# Editing a minibinder against an L,D-transpeptidase

The target was an L,D-transpeptidase from Actinomycetospora.

Target sequence: MNGEDRPVRPRPGRWTARLGAVGTACAATLALGLGTASAQPTAAPAPATTPGTPCAATAKACLDLSGRTAWLTDGAGHVVAGPFAARGGTSRAPTPVGTFTVEKKVKNYWSKEFDAPMPNAVFFQPGIAFHEDSTRIPSNGCVHLSWSASQQFYNALKPGDPVQVVS

Starting minibinder sequence: MEFEQIDEESYKFEKDGFVFMLKRDEDAPEEEGLLKAFAMMKDDENGSFVPLEVDTSDKEEAAEIAYEKAVEVLKKQ

In silico complex, binder last:
């Protein structure tokens, strides 16, 4: 999967690397009791979540629908901003779950479909965007953020950036 | 002014070829109930609004202020 970690090139799976010492006598040997496999990760990790969020480290925007919370993340496992209050749709007009990408941004968008303003709109599905609106009232599928949070999303995200929505 | 209430905190109205939305300003102190306004020319094919500051909690007053400012901003262009 995403083997982007670099500082340490993945070490070969060497059962022998640590046991090189001696027969089995020592801790070092059989295991190098000083072990290592158990002391340190032995395999390149699968993409993990960004600590503090439910989303994969590769995401740049993370939305937790049931927790009504969103974050901006850096795509490398760090939270950049958040948590922010966020409100998605209802069961009758749900916000889609999954991994998407930012499609476009429109700062002063007026939706002709809903006949309503969508400030700081960041679209990640056709007709579905993060934008400023009440975080107290359910949407028709879009993701409502406060004005300040919506500005931060708008300024930080670019077309192509990964967006992950979890339920 | 004929308002269409969209939800608990939002009202829509039209006047002289403009469409307006009045919404509760969540960035203002909650107890003040201040409104904010957005206006678009009804025939704008690009669907772009201008924000307008109305700084009142009274929707009738907000509508009057929004209309005056929309004329200033949008009719000048």
């Amino acid at each position: 999967m995403n083997g982007e970690d670099r500082p340490v090139r993945p070490r070969p799976g060497r059962w022998t690397a640590r046991l090189g010492a001696v027969g089995t006598a020592c801790a070092a040997t059989l295991a190098l009791g000083l072990g290592t496999a158990s002391a340190q990760p032995t395999a390149a990790p699968a993409p993990a979540t960004t600590p503090g969020t439910p989303c994969a480290a590769t995401a740049k925007a993370c939305l937790d629908l049931s927790g009504r919370t969103a974050w901006l993340t850096d795509g490398a496992g760090h939270v950049v901003a958040g948590p922010f209050a966020a409100r998605g749709g209802t069961s009758r007009a749900p916000t889609p779950v999954g991994t998407f990408t930012v499609e476009k941004k429109v700062k002063n968008y007026w939706s002709k479909e809903f006949d309503a303003p969508m400030p700081n709109a960041v679209f990640f599905q056709p007709g579905i965007a993060f934008h400023e609106d009440s975080t107290r009232i359910p949407s028709n599928g879009c993701v409502h953020l406060s004005w300040s949070a919506s500005q931060q999303f708008y300024n930080a995200l670019k077309p192509g950036d990964p967006v992950q929505v979890v339920s | 002014m004929e308002f269409e209430q969209i939800d608990e905190e939002s009202y829509k109205f039209e006047k002289d070829g403009f469409v307006f939305m009045l919404k509760r300003d969540e960035d203002a102190p909650e107890e003040e109930g201040l409104l904010k306004a957005f206006a678009m020319m009804k025939d704008d094919e690009n669907g772009s609004f201008v924000p307008l500051e109305v700084d009142t909690s009274d929707k009738e007053e907000a509508a009057e202020i929004a209309y005056e400012k929309a004329v200033e901003v949008l009719k000048k262009q």

Every structure and effect described here came from a computed prediction, not a measurement.

Round 1. The K23R + M40F variant was predicted to be a far better binder than the starting design, and it became the current lead. On the binder's third strand, Lys23 had formed a salt bridge with the target's Asp133. Arg23 bridged both Glu132 and Asp133 and hydrogen-bonded to the backbone of target Pro117, as arginine's broad charged tip can serve several partners at once. On the fourth strand, Phe40 replaced methionine with an aromatic ring against target Trp110. Either edit, or both, could have supplied the gain.

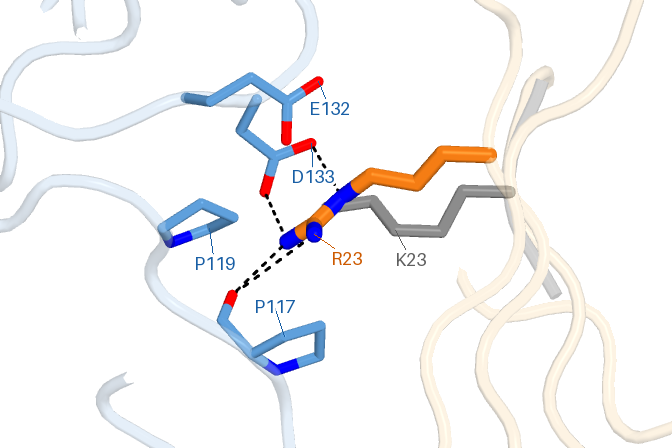
K23R beside target Pro117, Glu132 and Asp133, with the old side chain in gray, the new one in orange and target residues in blue. In every panel, a dashed line is a polar contact in that particular model; a bond that most other predictions lack is treated as absent in the text.

Round 2. Modelled in complex with the target, the E8I + E30Y variant seemed about as good a binder as the current lead, and neither edit was kept. Binder loop position 8 only grazed target Ile137 with either side chain. Glu30, in another binder loop, had formed a salt bridge with target Arg136, whereas Tyr30 found no lasting partner. The binder also shifted, and new contacts, such as its Phe40 against target Pro117, may have offset the losses.

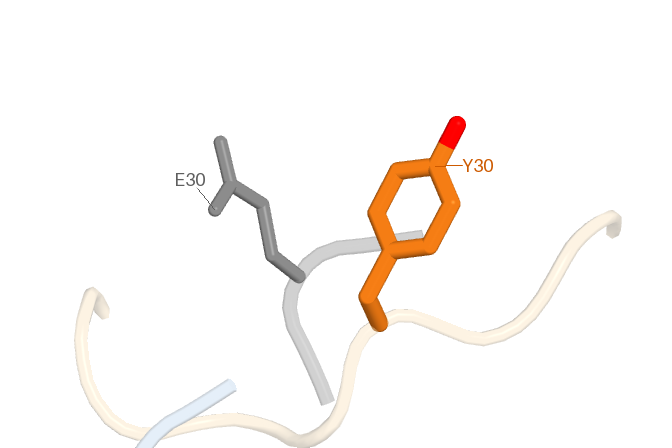
E30Y, with the old binder laid onto the new pose and no target residue near enough to draw.

Round 3. Following V19I + E26D, the binder was expected to hold the target less tightly, so the current lead stood. Ile19, on the binder's third strand, rested against target Trp110 just as valine had. The binder's loop residue Glu26 had lain against target Ser134 and Thr135, hydrogen-bonding to both the backbone and side chain of the threonine. Asp26, a carbon shorter, kept only the backbone bond. Lost reach was a plausible cause, though V19I may have contributed.

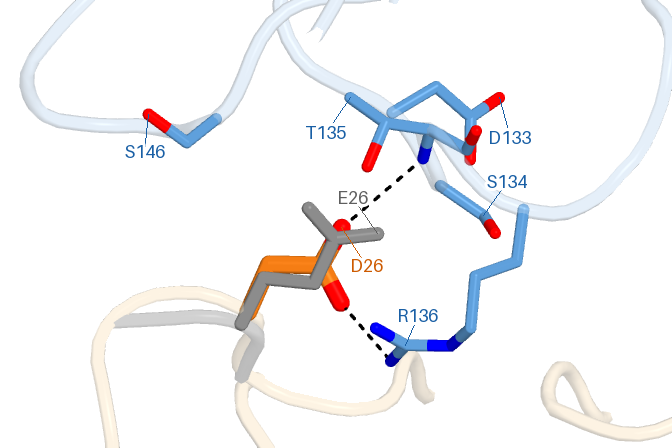
E26D beside target Ser134, Thr135 and Arg136.

Round 4. Predicted affinity after R23Q turned out far lower than that of the current lead, and arginine stayed. The binder's Gln23 could still hydrogen-bond to target Asp133, but it lost the salt bridges to Glu132 and Asp133 along with the contact with Pro117. Because this edit came alone, it suggested that a neutral polar group was a poor substitute for a positive charge at this acidic patch.

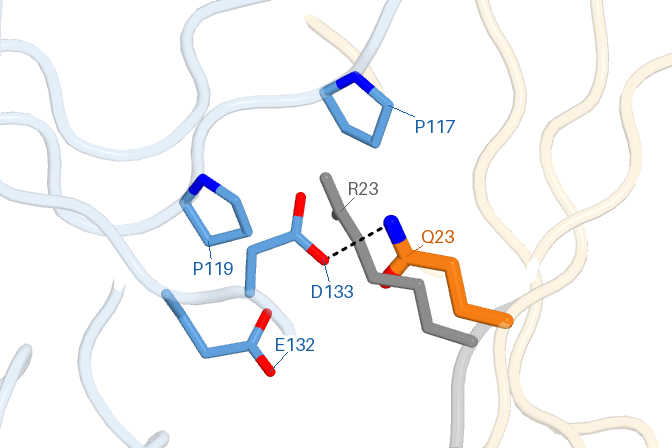
R23Q beside target Pro117, Glu132 and Asp133.

Round 5. Against this target, the R23N variant was a far worse predicted binder than the current lead, and it was dropped. Asparagine is neutral like glutamine and shorter still, and the binder's Asn23 only brushed target Asp133. The likely problem was again the loss of arginine's charge and reach.

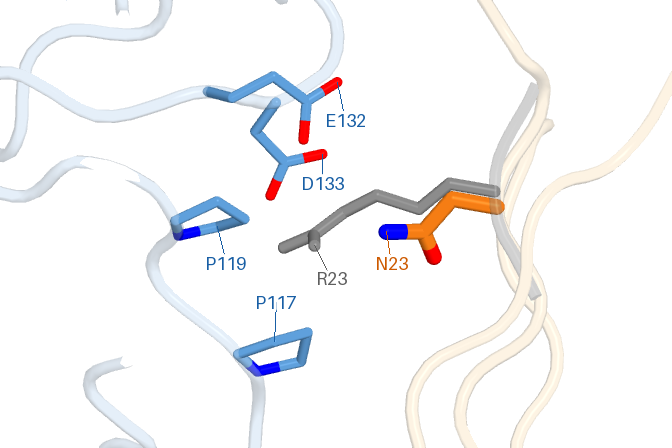
R23N with target Pro117, Pro119, Glu132 and Asp133.

Round 6. The E9D variant, modelled with the target, appeared to be a stronger binder and became the current lead. In a binder loop, Glu9 had made a hydrogen bond to target Ser134, a salt bridge to Arg136 and a contact with Ile137. Asp9 preserved all of these and also nestled against Ser134, although binder Arg23 no longer lay against target Pro117. The shorter side chain may have offered the same charge with a snugger fit and less flexibility to give up.

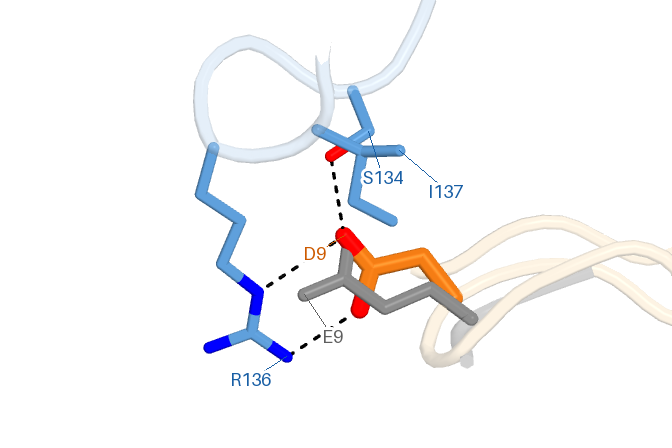
E9D beside target Ser134, Arg136 and Ile137.

Round 7. With E45L, the binder was predicted to bind less tightly than the current lead, so the edit was set aside. The binder's loop residue Glu45 had only skimmed target Lys112, while Leu45 met target Trp110 and made a backbone hydrogen bond to Asn108. Elsewhere, binder Met21 lost contact with target Ala116, and binder Phe38 with target Pro117. The new loop contacts may have come at the expense of how the strands sat.

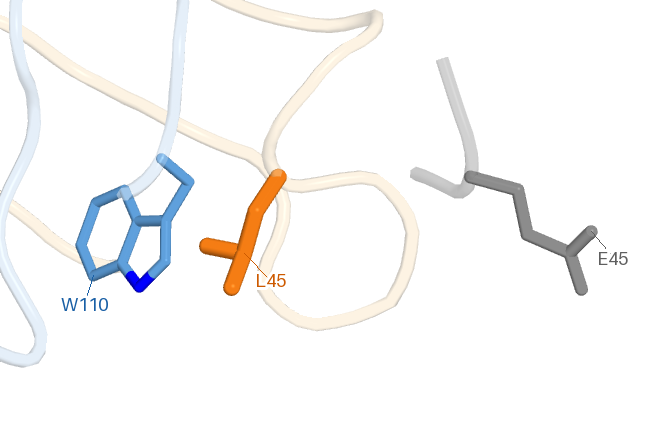
E45L near target Trp110, with the old binder laid onto the new pose.

Round 8. Computed affinity following V19A + F49W came out far lower, and the current lead was unchanged. The binder's small Ala19 no longer reached target Trp110. Its loop residue Phe49 had lain against target Asn108, Tyr109, Trp110, Pro117 and Pro119, with a backbone-to-backbone hydrogen bond to Asn108. The bulkier Trp49 reached target Trp147 and bonded to the Tyr109 backbone, but gave up the Asn108 bond and the Trp110 contact. Both edits thus uncovered Trp110, a possible reason for the drop.

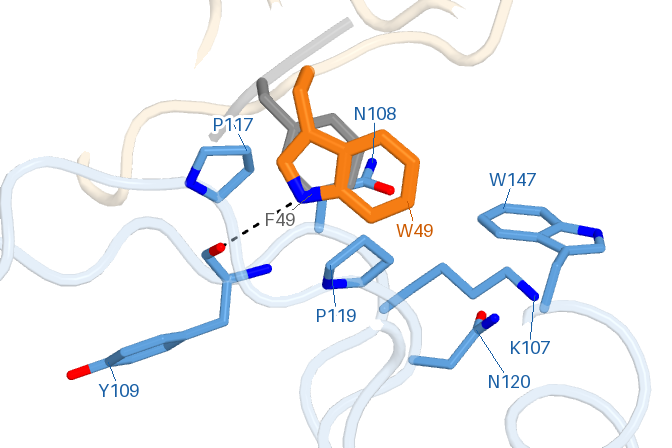
F49W among target Asn108, Tyr109, Pro117, Pro119 and Trp147.

Round 9. The E26Q + K36H variant was predicted to be about as good a binder as the current lead and was not carried forward. The binder's Gln26, as long as glutamate, kept the hydrogen bonds to target Thr135, hinting that reach mattered more than charge there. On the binder's fourth strand, His36 traded lysine's salt bridge with target Glu132 for contact with Trp147. Binder Asp9 also lost touch with target Ser134 and Ile137, so gains and losses may have cancelled.

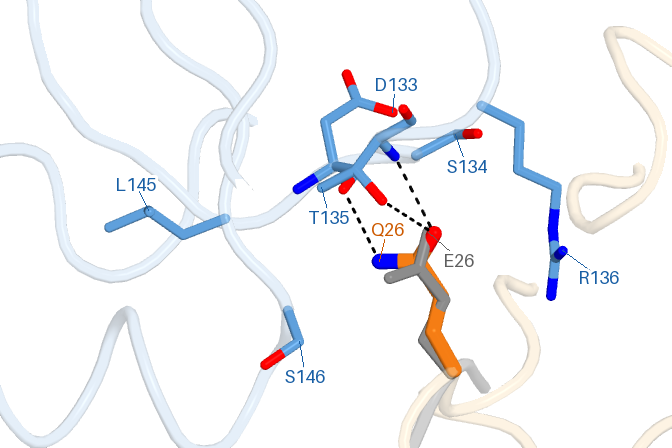
E26Q beside target Asp133, Ser134 and Thr135.

Round 10. In the modelled complex, the E26Y + E30Y + F40W variant looked like a weaker binder than the current lead, and it was discarded. The binder's Tyr26 leaned on target Asp133 and Ser134 but lost the hydrogen bonds to Thr135, while its Tyr30 gave up a faint contact with target Arg136. Binder Trp40 spread across target Trp110, Asp115, Ala116 and Pro117 and hydrogen-bonded to Asp115. With these edits combined and the pose shifted, no single cause could be picked out.

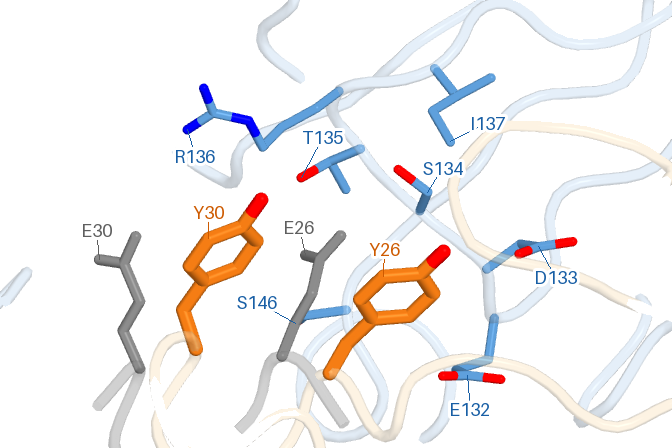
E26Y and E30Y with the target stretch from Glu132 to Ile137.

Round 11. After R24K + E26D + E45V, the binder was expected to bind far less tightly, leaving the current lead in place. On the binder's third strand, Arg24 had rested against target Arg136 despite their like charges, and Lys24 lost that contact. Binder Asp26 let go of target Thr135 and only grazed Ser146, while binder Val45 stayed at the fringe of target Lys112. The missing Thr135 bonds were again a suspect, though the other edits could have shared the cost.

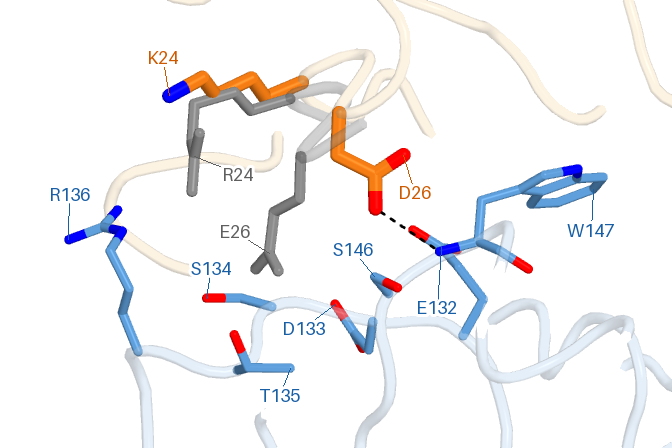
E26D and R24K near target Thr135, Arg136 and Ser146.

Round 12. Predicted affinity with E8P + F49M + E64K turned out higher, and this variant became the current lead. The binder's Pro8 settled against target Ile137, which glutamate had hardly reached, and may have stiffened its loop. Binder Met49 lost phenylalanine's contacts with target Tyr109 and Pro117 but kept Asn108, Trp110 and Pro119, including the Asn108 backbone bond. Position 64, on the binder's helix, had no stable target contact before or after. The contacts did not reveal which edit was responsible.

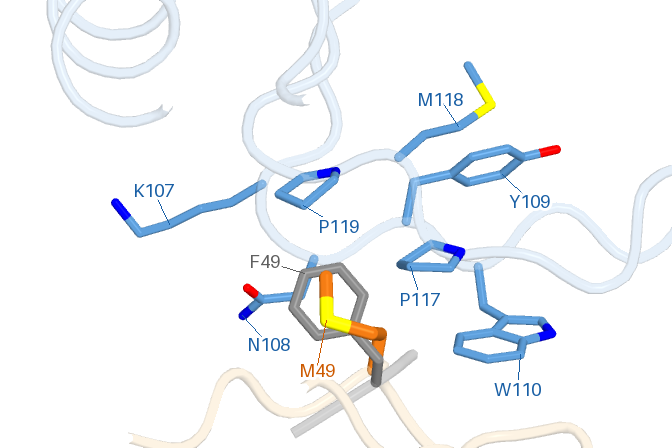
F49M among target Asn108, Tyr109, Trp110, Pro117 and Pro119.

Round 13. The M21N + E26H + F40Y variant was computed to be a far worse binder than the current lead, and it was not kept. On the binder's third strand, Met21 had covered target Ala116 and Pro117, but the polar Asn21 touched only the proline. Binder His26 left target Ser134 and Thr135 for Arg136. Binder Tyr40 stayed on target Trp110 and added a hydrogen bond to Asp115. Thinner nonpolar packing and the lost Thr135 bonds were plausible causes, though neither was tested alone.

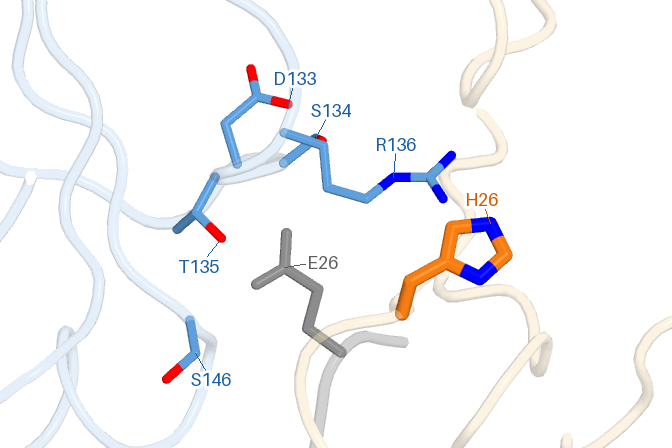
E26H beside target Ser134, Thr135 and Arg136.

Round 14. Modelled against the target, the S48T variant seemed little different as a binder, so the current lead kept its serine. Either side chain at this binder loop position made only glancing contact with target Asn108, and threonine's extra methyl group apparently had little to do.

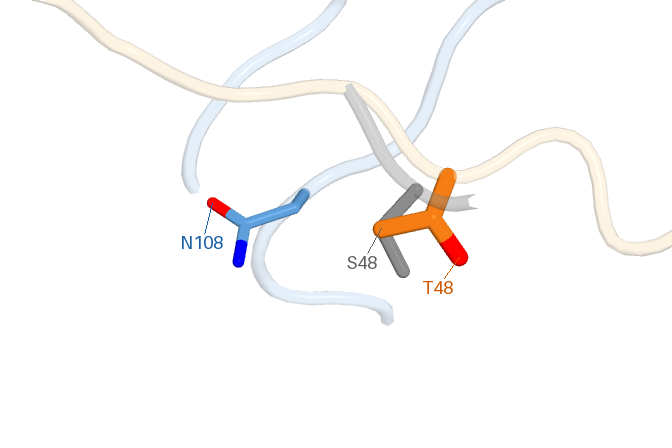
S48T beside target Asn108.

Round 15. Following F38I, the binder was predicted to hold the target far less tightly than the current lead did, and phenylalanine stayed. From the binder's fourth strand, Phe38 had spanned target Pro117, Pro119 and Trp147, whereas Ile38 reached only Trp147. Aromatic faces pack well against proline rings, and the smaller, branched isoleucine probably could not fill that space. Binder Phe40 picked up contacts with both prolines, but that did not rescue the design.

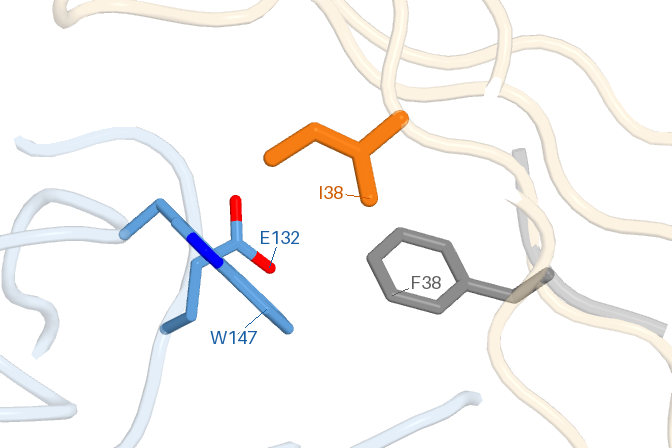
F38I near target Glu132 and Trp147, with the old binder laid onto the new pose.

The best design overall came from round 12. It carried E8P + E9D + K23R + M40F + F49M + E64K and was predicted, with a confidently modelled interface, to bind far better than the starting design.

Final sequence: MEFEQIDPDSYKFEKDGFVFMLRRDEDAPEEEGLLKAFAFMKDDENGSMVPLEVDTSDKEEAAKIAYEKAVEVLKKQ

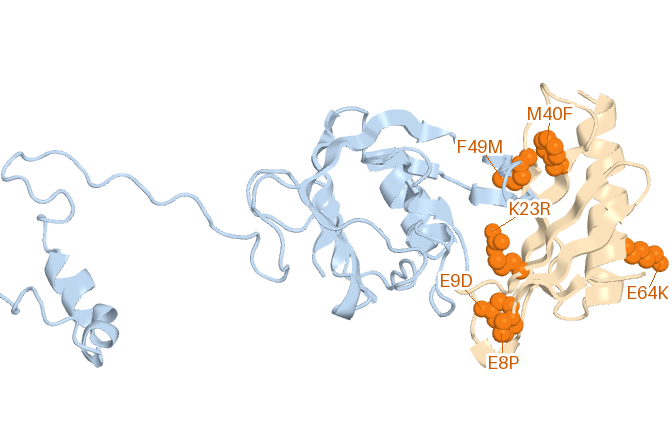
The final complex, with the target in pale blue, the binder in pale orange and side chains that differ from the start as orange spheres.

On the polar side of the site, the predictions favored arginine at binder position 23, facing target Glu132 and Asp133, and a short acid at position 9, beside target Ser134 and Arg136. Single edits supported both choices. At binder position 26 they seemed to favor the length of glutamate or glutamine for hydrogen bonding to target Thr135, though that evidence came only from combined edits.

On the nonpolar side, the clearest preference was for phenylalanine over isoleucine at binder position 38, against target Pro117, Pro119 and Trp147. The best design also covered target Trp110 with its Val19, Phe40 and Met49, laid its Met21 over target Ala116 and Pro117, and set its Pro8 against target Ile137. Its Met49 preserved the backbone bond to target Asn108.

The predictions argued against neutral amides at binder position 23 and leucine at 45. Less directly, they disfavored aspartate or rings at 26, alanine at 19, asparagine at 21 and tryptophan at 49. Several variants gained new contacts and still fared worse, so an added contact is best weighed against what it displaces.